A nanobody against a crustacean DRBM domain

The surface covered by this nanobody lay across a helix, the strands beside it and the C-terminal tail of a DRBM domain-containing protein from Pleocyemata. Effects on binding were inferred from computed models of the complex, and neither structures nor outcomes were measured.

Target sequence: MKAESNFPFQSTEPVKVPNPAKQVPEGAASMHPVMVLHQMKPGLLYNTNQTTRDNKSFFTVTADIDGKEFSGKGTNVKKAKFFLANTAILGLYGVESTFEISA

Starting nanobody sequence: QVQLQESGGGLVQAGGSLRLSCAASGSTDFIHRMGWYRQAPGKQRELVAVIDGGTPYYADSVKGRFTISRDNAKNTVYLQMDSLRPEDTAVYYCNAVLFYDGPRRYWGQGTQVTVSS

Structure prediction before any mutation:
Amino acid sequence: MKAESNFPFQSTEPVKVPNPAKQVPEGAASMHPVMVLHQMKPGLLYNTNQTTRDNKSFFTVTADIDGKEFSGKGTNVKKAKFFLANTAILGLYGVESTFEISA
Amino acid sequence: QVQLQESGGGLVQAGGSLRLSCAASGSTDFIHRMGWYRQAPGKQRELVAVIDGGTPYYADSVKGRFTISRDNAKNTVYLQMDSLRPEDTAVYYCNAVLFYDGPRRYWGQGTQVTVSS
């Protein structure tokens, strides 16, 4: 199932008015990146894959956000999402996170 | 551990081009993303470009002039800098973020880029 457009997007469309970039929470850089991303994109869907290398498992998580693909890897899905969100909020909103998770 | 080695900096006239390289060695299999930051005298370090295997991201000040790319076989990230301006003068730092046993941020020693008018 893809909810792709049923008709071509025409160049005659009205002038595109971007949403104001006002949704980024204050103090976002010090918040958990996944929480920031969730506030900006509620209900975001992740694709998860698991692989084993050298007798160690790791997870890759991907998501398409605003037409851009992001990925994260980690030793569990939670960490993989953290890394995805860390990059996503930087790429989408210019937020360079200072939040750290323990090993 | 990951070690990062930058190269390619130098002096160039405004409008010119430079290509920076950053080679990663050590535990490179777990690199989540690589990127470039820069710090001009008297200013805070700022993001220039980042790549994680998806779409590259660029600071607004360099969009259309700089291109980040990554050669995974060589564990090397590149920054092609075109149409250079005096404002691009800074020490450029390579950055890597690893994912395996928690977030680890690694920095190169920096390479100077000087753009003269």

Residues were numbered sequentially along each chain, without an antibody numbering scheme. The starting nanobody had no reliably modelled position on the target. Each design changed the best design so far and was compared with it.

T55H, in CDR2, left predicted affinity about the same. Neither threonine nor histidine gave a dependable model of the complex, so there were no contacts to compare. Thr55 stayed.

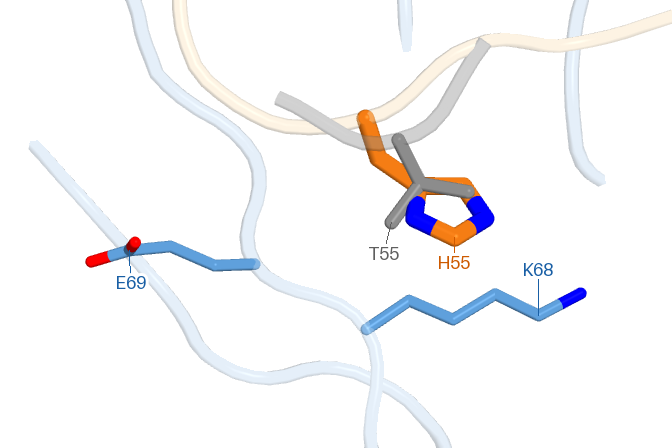
T55H near target Lys68 and Glu69, with the old side chain in gray, the new one in orange and target residues in blue. Here and below, any dashes link polar atoms that lie close in one sampled model; some don't hold up in repeat predictions, and the text doesn't count them.

F30Y, in CDR1, was expected to enhance affinity and was carried forward. The nanobody now had a credible pose, in which Tyr30 hydrogen bonded to target Lys56. Tyrosine adds a hydroxyl to the phenylalanine ring, and this polar tip may have helped settle the loop against the strands.

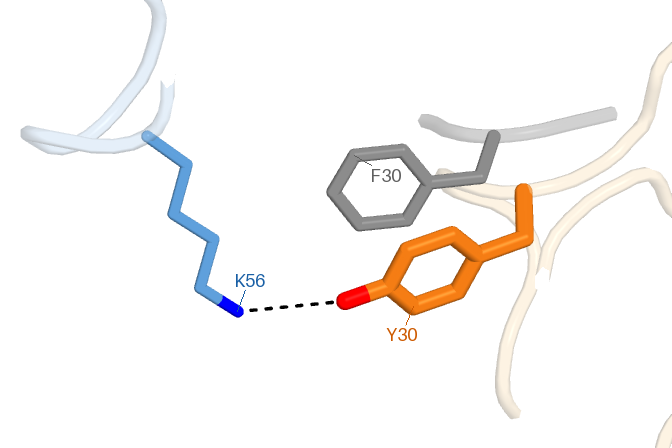
F30Y beside target Lys56.

With F99Y, in CDR3, predicted affinity decreased. Phe99 had packed against target Lys73, Gly74 and Phe83. Tyrosine kept these contacts and reached target Phe58, while binder Thr55 gained packing on target Lys68. The contacts did not explain the decrease, though a hydroxyl may be costly to bury here.

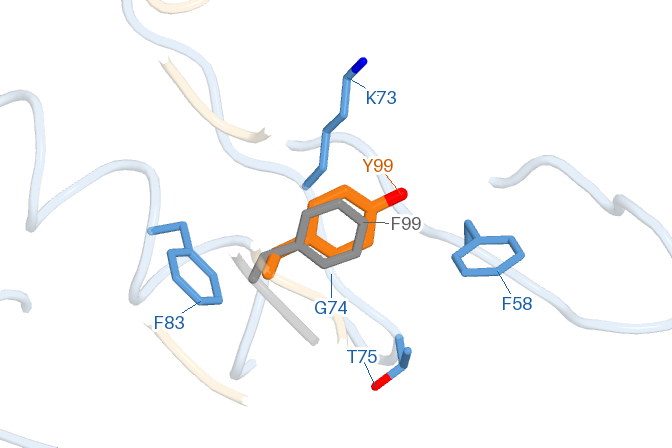
F99Y among target Phe58, Lys73, Gly74, Thr75 and Phe83.

R33Y, in CDR1, was expected to reduce affinity. Arg33 had hydrogen bonded to Asn86 and Thr87 on the target helix and packed against Thr87. With tyrosine, the pose became uncertain. A rigid ring probably could not replace a flexible side chain able to donate hydrogen bonds in several directions.

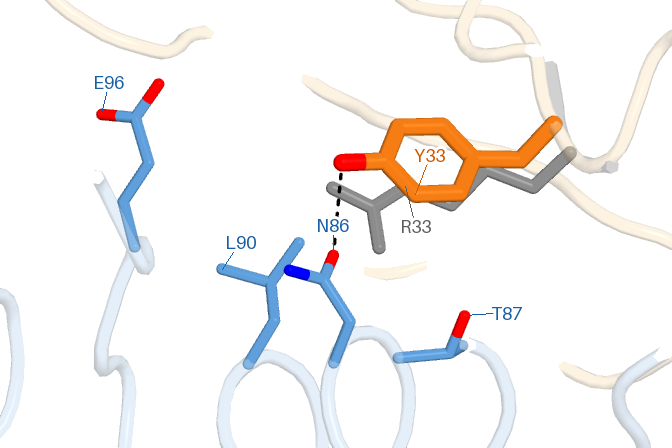
R33Y with target Asn86, Thr87, Leu90 and Glu96.

Y57E, in CDR2, lowered predicted affinity. Tyr57 had rested on target Gly91, where the lack of a side chain lets a flat ring approach the helix backbone. Glutamate left no trustworthy pose, plausibly because it traded that ring for a charge on a largely nonpolar patch.

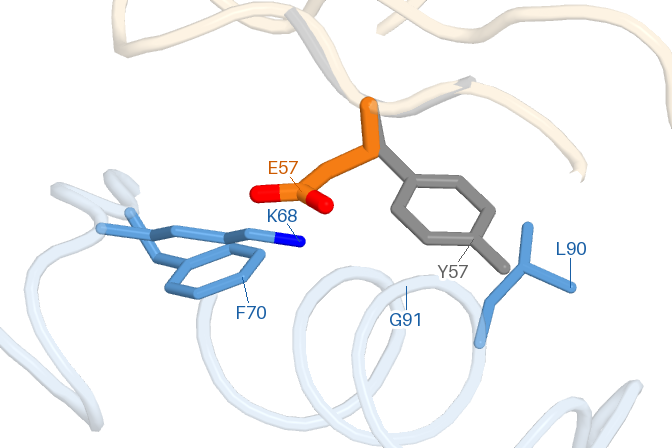
Y57E laid onto the earlier design's pose, near target Lys68, Phe70, Leu90 and Gly91.

For G102D, in CDR3, predicted affinity decreased. Gly102 had made no consistent contact with the target, yet with aspartate the nanobody could no longer be placed reliably. Glycine may have mattered for the shape of the loop or for the little room it took.

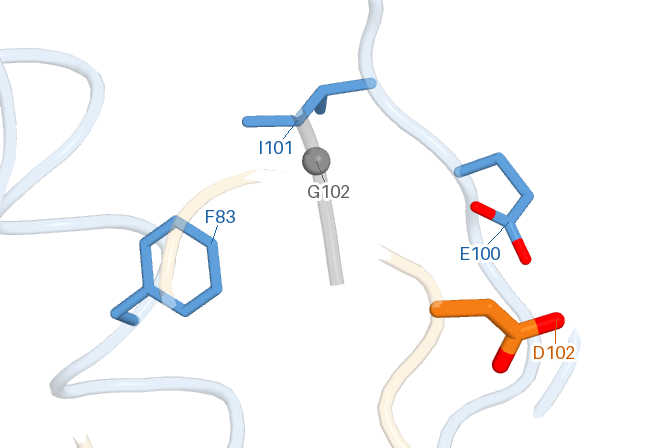
G102D laid onto the earlier design's pose, near target Phe83, Glu100 and Ile101.

Y57F increased predicted affinity and joined F30Y in the best design so far. Where tyrosine had packed only on target Gly91, phenylalanine also reached Lys68, Phe70 and Leu92. Binder Thr55 gained packing on target Lys68, although binder Arg104 lost its salt bridge to target Glu100. Together with the glutamate result, this suggested that the patch suited a wholly nonpolar ring.

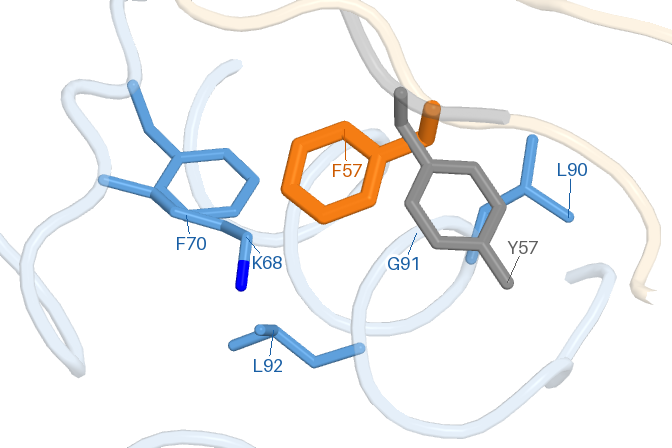
Y57F among target Lys68, Phe70, Leu90, Gly91 and Leu92.

R33H was expected to reduce affinity greatly. Histidine kept a hydrogen bond to target Thr87 but lost arginine's packing there and its bond to Asn86. The pose shifted, and neighbouring binder His32 gave up its bond to the backbone of target Phe83 for contacts with Ser71, Gly72 and Lys73. Like tyrosine, histidine seemed unable to span the helix residues as arginine did.

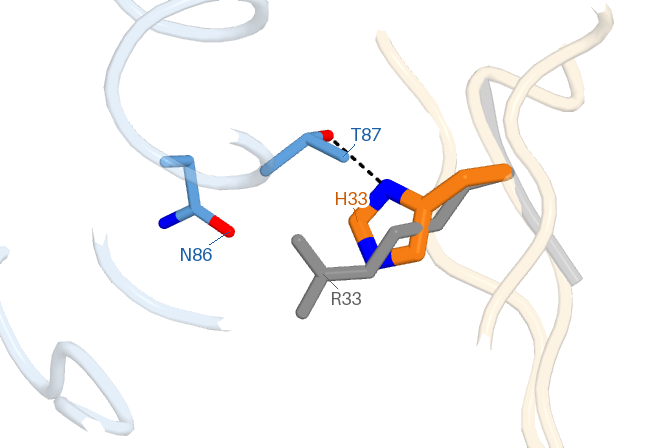
R33H with target Asn86 and Thr87, the old binder laid onto the new pose.

G54T, in CDR2, was expected to enhance affinity, and it was kept. Gly54 had only grazed target Glu69 and Ser71, and threonine made no lasting contact. Binder Val50 gained packing on target Leu90, but binder Asp52 and Thr55 lost backbone hydrogen bonds to target Ser71 and Glu69, and Thr55 came off Lys68. These contacts did not account for the gain, which may have come from a change in loop shape.

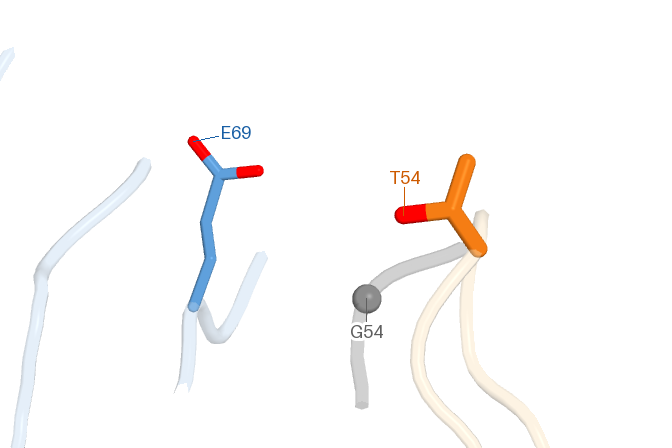
G54T near target Glu69.

With F99L, predicted affinity decreased sharply. Phe99 had by now been packing on target Phe58, Lys73, Gly74 and Phe83, and leucine reached only Phe58 and Lys73. Binder His32 lost its hydrogen bonds to the helix and binder Asp52 its packing on target Thr87, although the backbone of binder Asp29 gained a bond to target Arg53. Leucine was probably too small to bridge the strands and the helix.

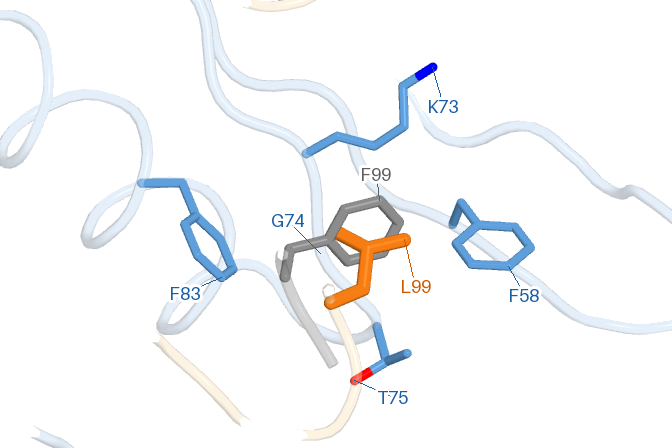
F99L among target Phe58, Lys73, Gly74, Thr75 and Phe83.

D29E, in CDR1, made no clear difference to predicted affinity and was not adopted. Aspartate had formed a salt bridge with target Arg53, whereas the longer glutamate only brushed it. That bridge apparently contributed little, as is common for exposed charge pairs.

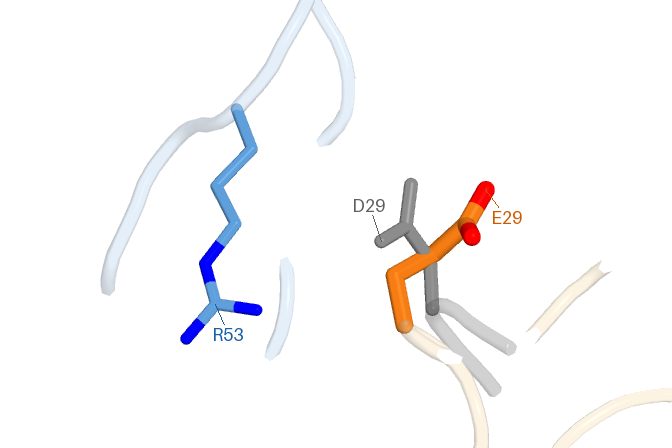
D29E beside target Arg53.

P103Y, in CDR3, raised predicted affinity and became part of the best design so far. Proline had packed on target Phe82 and Phe83. Tyrosine packed on Phe82 and Asn86 and hydrogen bonded to Asn86, while binder Arg105 lost a bond to the backbone of target Ser97. A ring with a polar tip seemed to suit this part of the helix, where aromatic and amide side chains sit together.

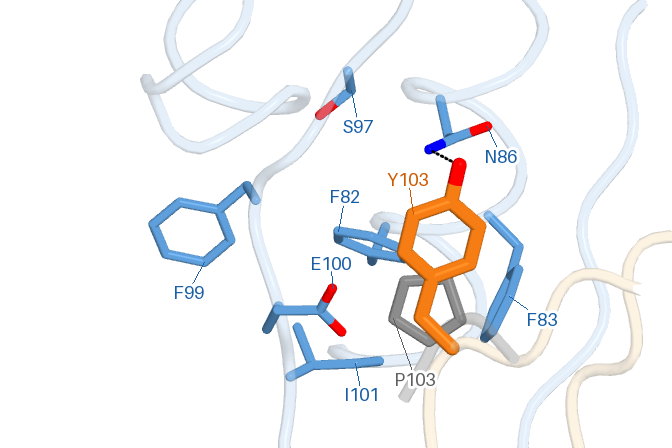
P103Y with target Phe82, Phe83, Asn86 and the tail residues Ser97, Phe99, Glu100 and Ile101.

T55V was expected to reduce affinity. Thr55 had hydrogen bonded to the backbone of target Glu69, and valine packed on Lys68 instead. Valine has nearly the same shape but no hydroxyl, so that bond probably mattered in this pose. The earlier histidine result, obtained without a settled pose, could not test this.

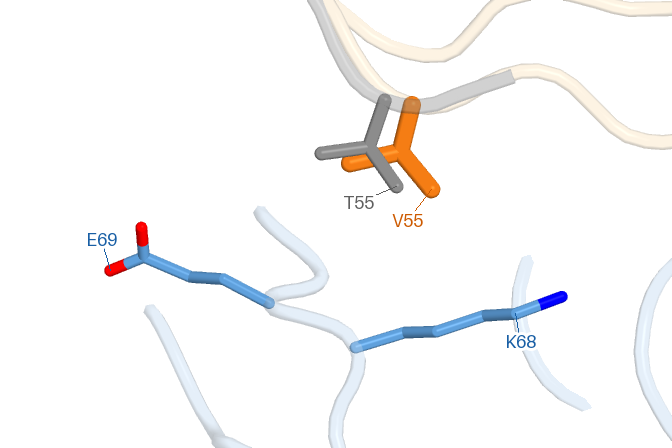
T55V beside target Lys68 and Glu69.

Predicted affinity decreased with H32N, in CDR1. His32 had packed on target Phe83 and hydrogen bonded to its backbone and to Thr87. Asparagine still touched Phe83 but turned to target Lys73, packing on it and bonding to its backbone. Binder Tyr30 lost its packing on target Phe58, and binder Tyr103 its bond to target Asn86. The histidine ring seemed better suited to tying CDR1 to the helix.

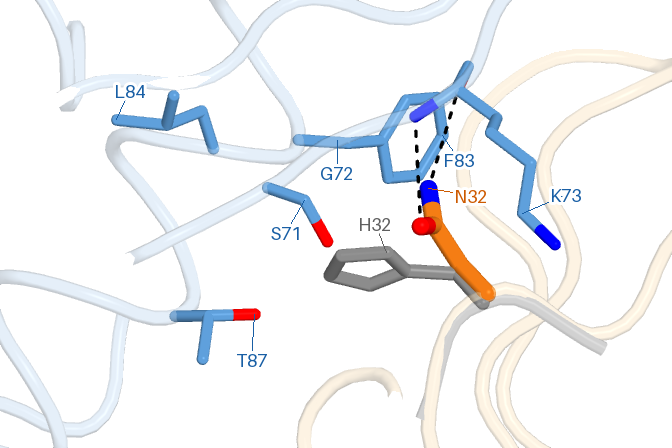
H32N between target Ser71, Gly72 and Lys73 and the helix residues Phe83, Leu84 and Thr87.

G102F brought a large decrease in predicted affinity. Gly102 had lain in light contact with target Phe83, Ile101, Ser102 and Ala103. Phenylalanine found no stable partner, and adjacent binder Tyr103 lost its hydrogen bond to target Asn86. The added bulk may have disturbed the loop.

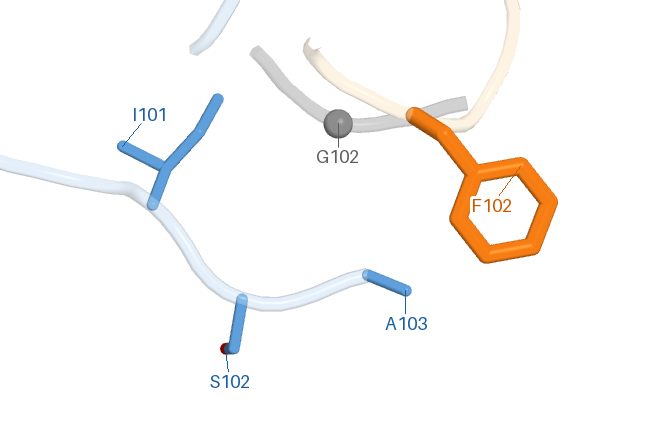
G102F near target Ile101, Ser102 and Ala103.

G102P was expected to reduce affinity severely. The glancing contacts of glycine gave way to a complex with no dependable pose. Since charged, aromatic and rigid replacements all fared worse, the loop probably needed glycine's small size or backbone freedom.

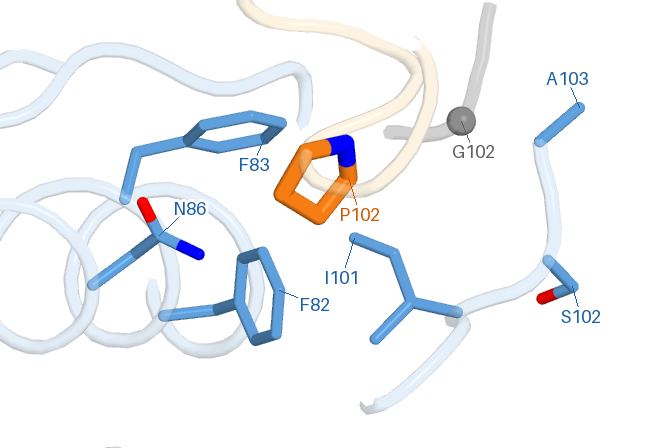
G102P laid onto the earlier design's pose, near target Phe82, Phe83, Asn86, Ile101, Ser102 and Ala103.

F99L, now in a nanobody carrying Tyr103, again cut predicted affinity steeply. Phenylalanine had still been packing on target Phe58, Lys73, Gly74 and Phe83, and this time leucine left the pose unresolved. The tyrosine nearby evidently did not make up for the missing ring.

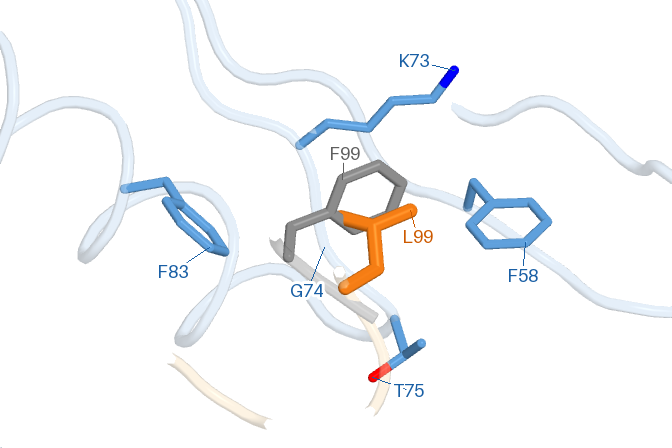
F99L with target Phe58, Lys73, Gly74, Thr75 and Phe83.

The best design overall was F30Y+G54T+Y57F+P103Y. Its predicted affinity was far higher than that of the start, and its interface was modelled with confidence.

Final nanobody sequence: QVQLQESGGGLVQAGGSLRLSCAASGSTDYIHRMGWYRQAPGKQRELVAVIDGTTPFYADSVKGRFTISRDNAKNTVYLQMDSLRPEDTAVYYCNAVLFYDGYRRYWGQGTQVTVSS

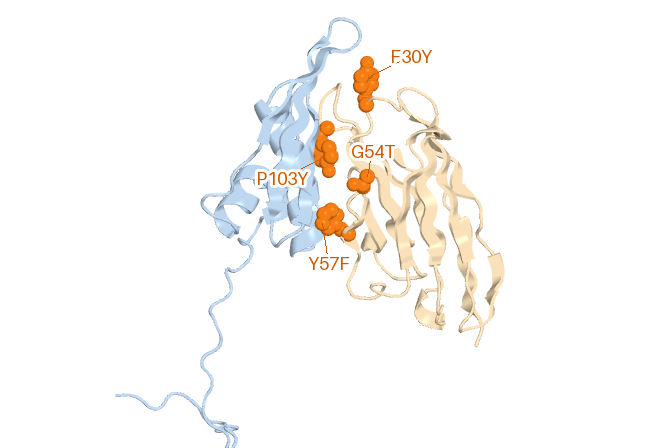
The final complex, with the target in pale blue, the binder in pale orange and side chains that differ from the start as orange spheres.

The predictions favored a binder that gripped the target helix with both rings and hydrogen bonds. Binder His32 and Arg33 bonded to target Phe83, Asn86 and Thr87, and binder Tyr103 added a ring against Phe82 and a bond to Asn86. Plain phenylalanine did best at binder position 99, between target Phe58 and Phe83, and at position 57, over target Phe70 and Gly91. Tyrosine was favored at position 30, which ended up against target Phe58. Along the strand, the hydroxyl of binder Thr55 met the backbone of target Glu69, and threonine was preferred at 54 for unclear reasons.

Other contacts in the final model went untested, including binder Tyr37 with target Glu96, Leu47 with Leu90, Asp52 with Ser71, Tyr100 with Phe58 and Arg105 with Glu100. The predictions argued against polar groups at binder positions 57 and 99, a smaller side chain at 99, replacing His32 or Arg33, removing the hydroxyl at 55, and putting a side chain in place of Gly102.